An arginine flanked by a lysine and a histidine on a β-strand marks the site on bacterial large ribosomal subunit protein uL24 that is addressed here by an 87-residue minibinder. All structures and binding effects described below are computational predictions, and none has been measured.

Target sequence: MHVKKGDKVKVISGKDKGKSGVITHAFPKDNKVVIDGVAMAKRHLKGSAGKVGRIVERPRPIDASNVQKIEK

Starting binder sequence: GELEVISVELVSYEEFEKAMAKESILENTDELEDDYEAMMRLDMIMWENAEEGPGIIRLKYDGRYYAIFFTMKDGDLYLDIRQVEPQ

Backbone model:
């Protein structure tokens, strides 16, 4: 995988094309990365007895093929 | 905590609802839900599989057993986390 945690990257294809950010997590075996502020998605946790359901919004993993490292 | 994924099963909606109706509900899910790293690994599994249908992850976390019932709607992940009895 051509990128790693800590790299600043730009999304070059897909729904989030044109966005950029820092890789916070990398999953090389799956060729996936998580980028702060990119591909935000919601996780709806169902509540149960005595416990309130909640929604957590965070970046979902995207294919590393959709990102390019920003060189400085 | 220590996360061990036991199985990941994609099921029909009929099987999904039958499994949800059958599972016992124990109340101790906060420790898993609050573990950012564990939940992120589970999220990756769920997002990789949820477009193909609903699914069930069975896992062990810090000595406790859980089942996560998951689906995806409009790009959002929906999960019902239950502590279950050991198999």
């Amino acid at each position: 995988m051509h990128v790693k945690k800590g790299d600043k990257v730009k999304v070059i294809s897909g729904k989030d094309k044109g966005k950029s950010g820092v890789i916070t997590h990398a999953f090389p075996k799956d060729n996936k990365v998580v980028i702060d502020g990119v591909a935000m998605a919601k996780r709806h946790l169902k509540g149960s007895a005595g416990k309130v359901g909640r929604i957590v919004e965070r970046p979902r993993p995207i294919d590393a093929s959709n990102v390019q490292k920003i060189e400085k | 905590g220590e996360l061990e994924v036991i199985s990941v099963e994609l099921v029909s909606y009929e099987e999904f609802e039958k499994a949800m109706a059958k599972e016992s509900i124990l109340e101790n899910t906060d420790e898993l839900e609050d573990d950012y790293e564990a939940m992120m690994r589970l999220d990756m599994i769920m997002w990789e599989n949820a477009e193909e249908g609903p699914g069930i992850i069975r896992l062990k976390y810090d000595g406790r057993y859980y089942a996560i019932f998951f689906t995806m709607k409009d790009g959002d992940l929906y999960l019902d986390i239950r502590q279950v009895e050991p198999q």

That arginine is target R43. In the starting model, binder strand 4 pairs with the target backbone from K42 to K46, helix 3 lies across target H25, F27, R58 and P61, and helix 2 reaches target K51 and R54. Each mutant is built on and compared with the incumbent, the best design up to that point.

Once T29F+M44D+W47F is introduced, the binder is predicted to be neither appreciably tighter nor weaker. In helix 2, binder F29 trades a hydrogen bond to target K51 for contact with S48. In helix 3, D44 leaves target F27 and pairs with K32, but lies near the like-charged target D30, while F47 keeps the tryptophan's contacts with target A41 and R60 and adds R43. Gains and losses may cancel, and the starting design remains the incumbent.

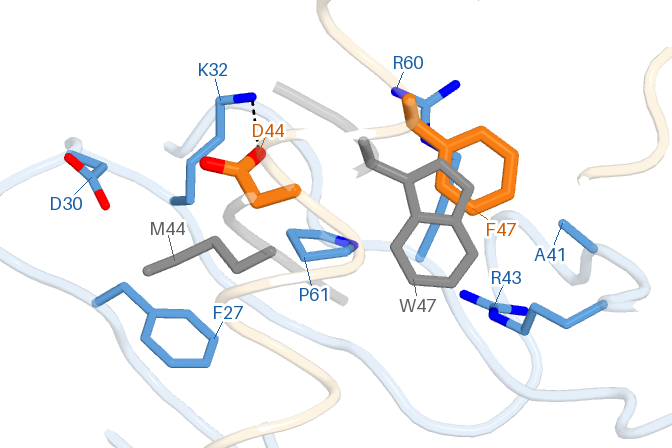
M44D and W47F near target F27, D30, K32 and R60, with old side chains in gray, new ones in orange and target residues in blue. Throughout, dashed lines are the polar contacts of just the one model drawn; only those that persist from model to model count as bonds in the text.

The predicted effect of D43M on target engagement is a large reduction. Binder D43, in helix 3, forms salt bridges with target R43 and R58, which methionine cannot do. The mutant cannot be placed reliably on the target, suggesting that this carboxylate anchors the complex. It is discarded.

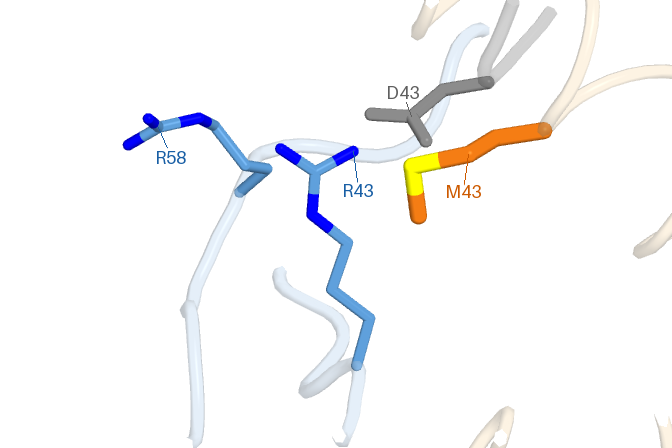
D43M beside target R43 and R58.

The sequence containing L10N+M44V is predicted to bind more tightly and becomes the incumbent. Binder position 10, in strand 1, stays clear of the target. V44 touches the same target residues as the methionine, F27, D30 and P61. Binder E37 gains a hydrogen bond to target H25, although binder E48 loses its salt bridge to target K32. A compact, less flexible side chain may suit this patch, but neither substitution can be credited alone.

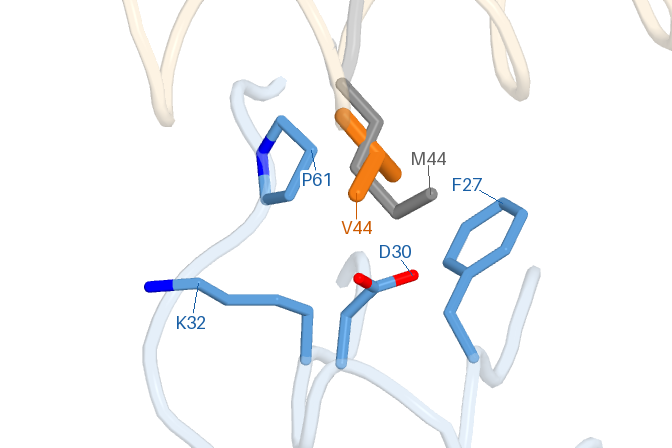
M44V beside target F27, D30, K32 and P61.

Predicted affinity following Y36F turns out essentially unchanged. Either ring at this helix 3 position rests against target H25 and R58, so the hydroxyl appears dispensable. The incumbent keeps Y36.

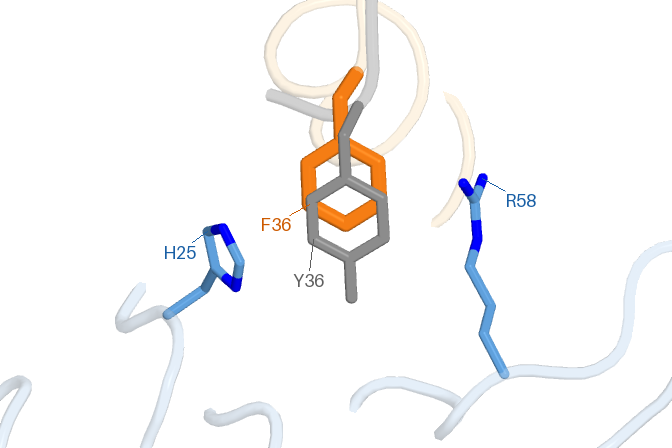
Y36F beside target H25 and R58.

Once D30N+R41E+D76W is introduced, the modelled binder becomes weaker. Binder N30 reduces a salt bridge with target K51 to a hydrogen bond, and E41 only grazes target F27, against which the arginine lay. In strand 4, W76 gives up a hydrogen bond to target H44 and leans on K42 and I55. Any of these losses could be responsible, and none of the substitutions is kept.

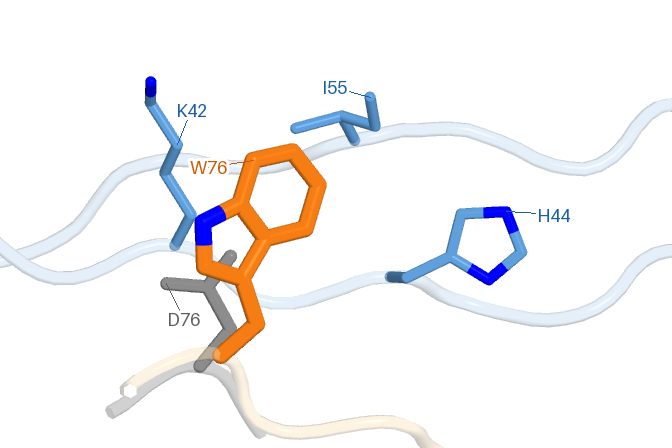
D76W beside target K42, H44 and I55.

With L79Y, predicted engagement falls far below that of the incumbent, which is retained. Binder Y79, in strand 4, preserves the leucine's contacts with target R43 and L45 and its backbone hydrogen bonds to H44 and K46. Binder D34 loses a salt bridge to target R54, but the contacts do not account for so large a drop. The bulkier, more polar ring may fit poorly beside the paired strands.

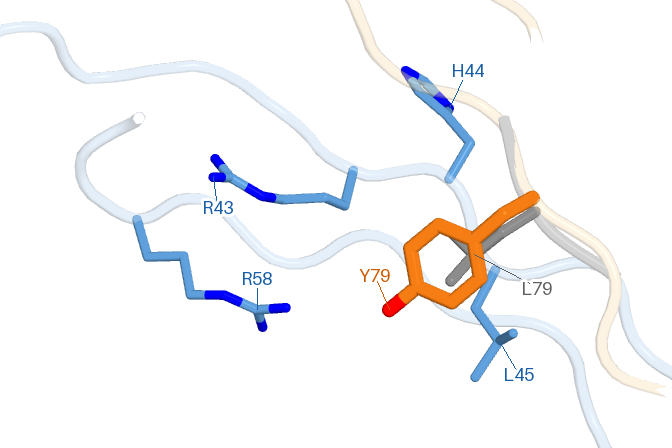
L79Y beside target R43, H44, L45 and R58.

The sequence containing D76E is expected to bind about as tightly as the incumbent. The longer acid still hydrogen-bonds to target H44, while its nonpolar contact shifts from H44 to K42. The position seems to accept either length, and binder D76 stays.

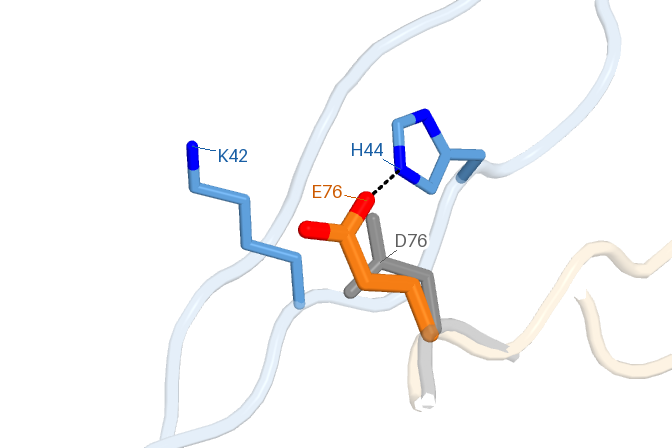
D76E beside target K42 and H44.

Computed affinity following V44D+E52D turns out far lower, and the pair is dropped. Binder position 52 has no lasting contact with the target in either form. D44 again pairs with target K32 and keeps P61, but abandons F27 and D30. A charge on this largely nonpolar patch is the likelier cause, although it is not isolated. The earlier D44 mutant faced a methionine-bearing incumbent and carried other substitutions that may have offset the cost.

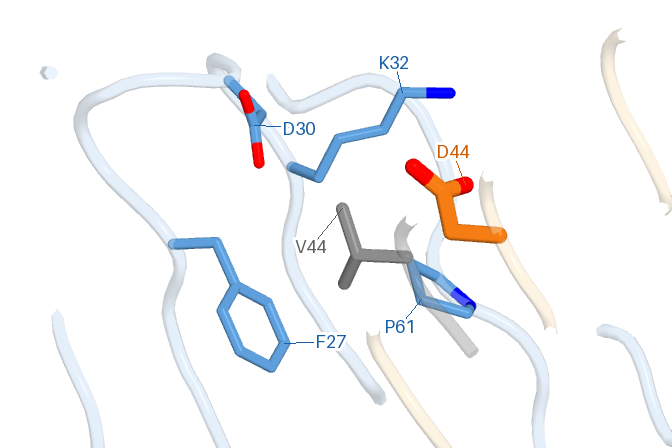
V44D beside target F27, D30, K32 and P61.

Once V44L is introduced, the binder is predicted to hold the target about as well as before. Leucine covers target F27, D30 and P61 and extends to K32, while helix 2 loses contacts with target L45 and R54. Either branched aliphatic residue seems to serve, and the incumbent keeps V44.

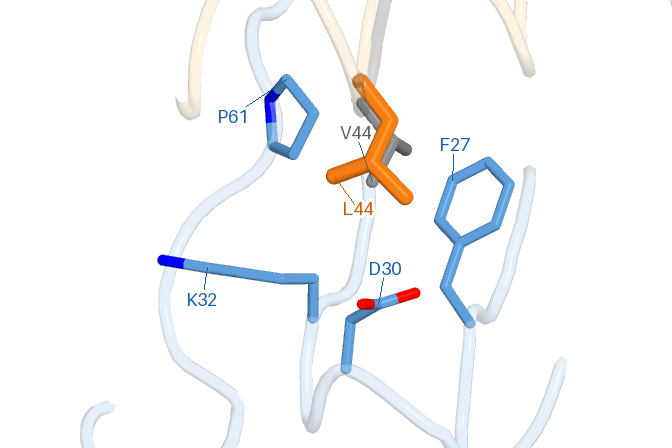
V44L beside target F27, D30, K32 and P61.

W47R reduces predicted engagement relative to the incumbent and is not adopted. The binder tryptophan spans target A41, R43, R60 and P61, whereas arginine retains only R60, a residue of the same charge. Lost nonpolar coverage and electrostatic repulsion probably both contribute.

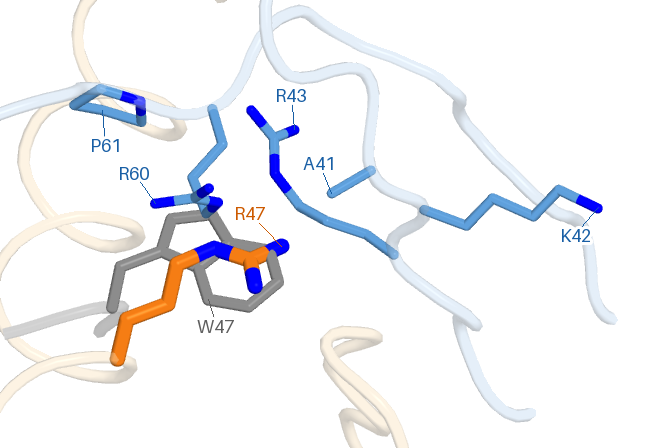
W47R beside target A41, R43, R60 and P61.

The sequence containing M40F binds more loosely in the prediction, so binder M40 stays. The ring keeps the methionine's contacts with target H25, V34 and R58 and adds F27, so the contacts do not explain the decline. A flexible chain may simply fit this part of the helix 3 interface better than a rigid ring.

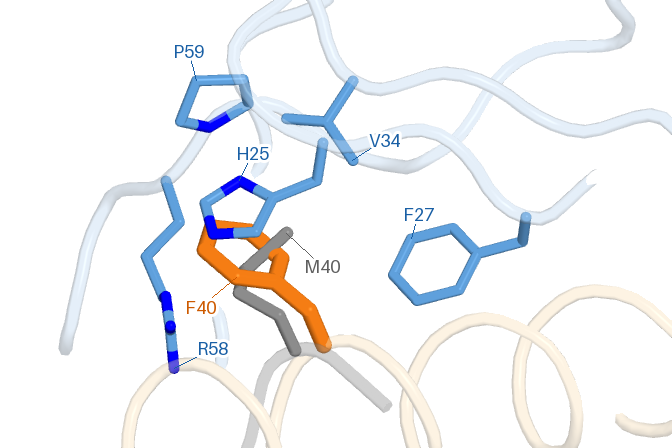
M40F beside target H25, F27, V34 and R58.

Predicted affinity following W47F turns out higher, and this mutant becomes the incumbent. Phenylalanine reaches target A41, R43, R60 and P61, just as tryptophan does. Elsewhere, binder M40 meets target F27, binder D76 hydrogen-bonds to the target K42 backbone, and binder D80 pairs with target K46. The smaller ring may let the interface settle more closely. Its benefit here also fits the idea that opposing effects cancel in T29F+M44D+W47F.

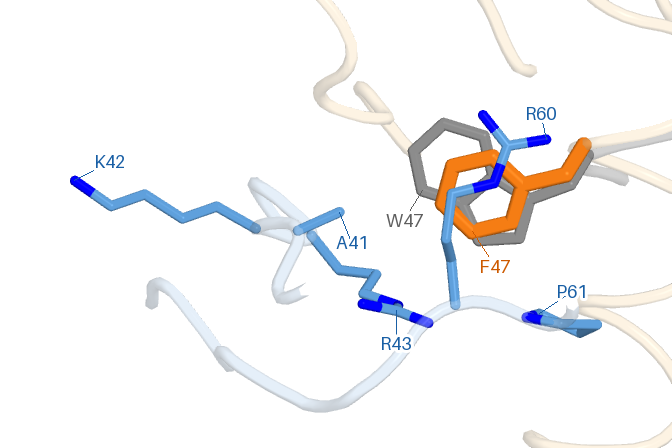
W47F beside target A41, R43, R60 and P61.

Once L77D is introduced, the binder is predicted to become weaker, and L77 is retained. Binder D77 preserves the strand 4 backbone bonds to target K42 and H44 and adds salt bridges to R43 and R58. However, binder E33, Y36 and F47 lose contact with target L45, R58 and A41, respectively. Binder D43 already serves those arginines, so another acid may not repay the cost of shedding water and replacing a hydrophobic side chain.

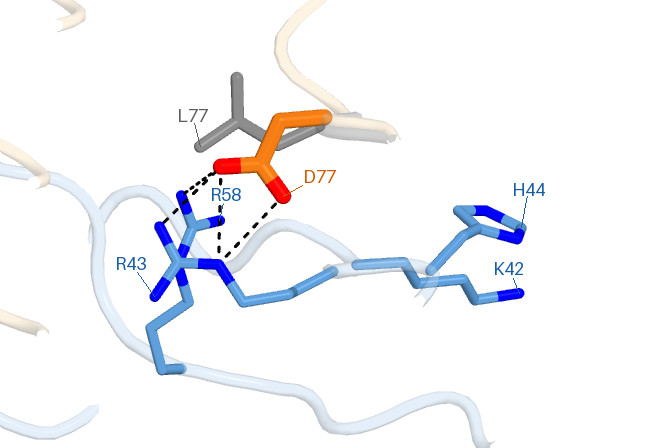
L77D beside target K42, R43, H44 and R58.

Under D76E+Y78F, predicted engagement is comparable to that of the incumbent, which stands. Binder E76 keeps the hydrogen bond to target H44 but not the one to the K42 backbone. Binder F78 lies against target H44 as the tyrosine does, suggesting that the ring matters more than its hydroxyl.

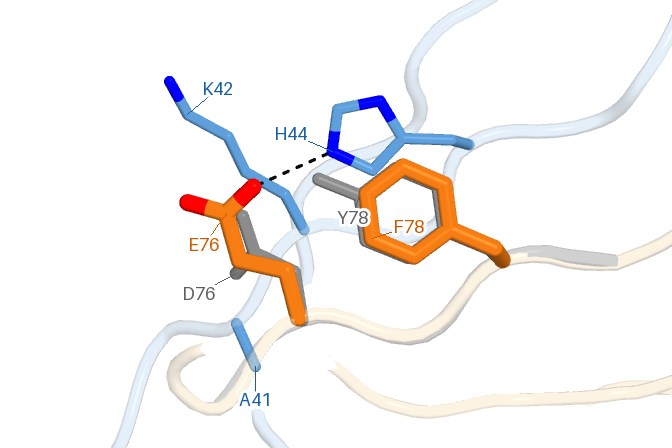
D76E and Y78F beside target A41, K42 and H44.

The sequence containing E33W+I57L+Y66F is predicted to bind more tightly and replaces the incumbent. In helix 2, binder W33 gives up salt bridges to target K51 and R54, keeps L45, and spreads onto R43 and V56. Binder D30 takes over the pairing with target R54, and binder Y13 gains a hydrogen bond to target K46. Covering this nonpolar surface is a plausible source of the gain, but L57 and F66, in binder strands 2 and 3, could contribute without touching the target.

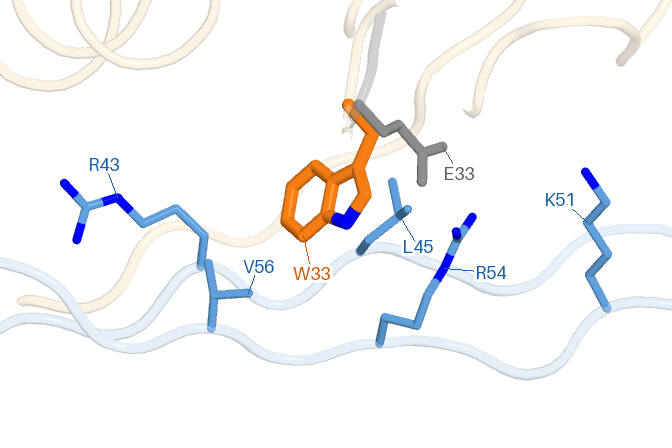
E33W beside target R43, L45, K51, R54 and V56.

Computed affinity following D80Q turns out much the same. Binder Q80, in strand 4, still lies against target K46 but loses the salt bridge, and the hydrogen bond from binder Y13 to that lysine also disappears. Meanwhile, the like-charged binder R82 is no longer close to target K46, and binder M20 moves in against it. The ion pair appears replaceable, and the incumbent is unchanged.

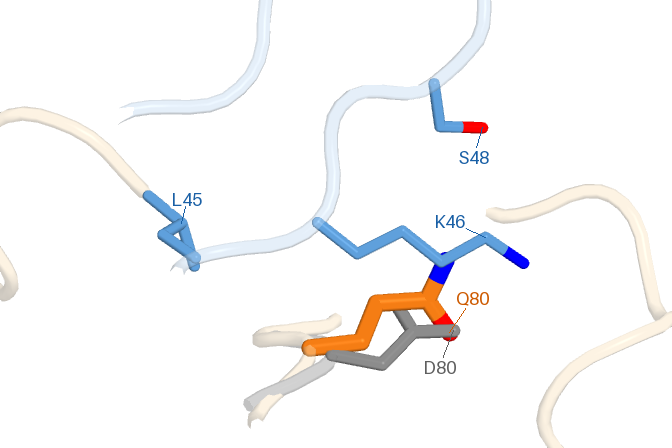
D80Q beside target L45, K46 and S48.

The best design overall carries L10N+E33W+M44V+W47F+I57L+Y66F. It is predicted to bind far better than the starting design, with a confidently modelled interface.

Final binder sequence: GELEVISVENVSYEEFEKAMAKESILENTDELWDDYEAMMRLDVIMFENAEEGPGILRLKYDGRYFAIFFTMKDGDLYLDIRQVEPQ

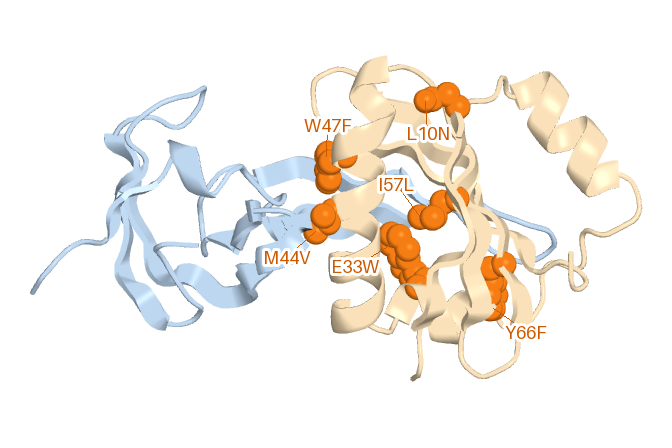
The final complex, with the target in pale blue, the binder in pale orange and side chains that differ from the start as orange spheres.

For this target, the predictions favor a binder strand paired with the backbone of target K42 to K46, with leucines at binder positions 77 and 79. They favor an aspartate at binder position 43, facing target R43 and R58, surrounded by nonpolar side chains of suitable size. These are methionine at 40 against target H25, F27 and V34, valine or leucine at 44 against F27 and P61, and phenylalanine at 47 against A41, R43, R60 and P61. Tryptophan at binder position 33, over target L45 and V56, is supported only in combination. Binder positions 36 and 78 accept either tyrosine or phenylalanine, 76 accepts either acid, and 80 tolerates glutamine.

The predictions argue against removing the charge at binder position 43, placing the larger aromatic residues tested at 40 or 79, and introducing arginine at 47 or aspartate at 77 and probably 44. Although the site is strongly basic, extra salt bridges do not by themselves improve predicted binding.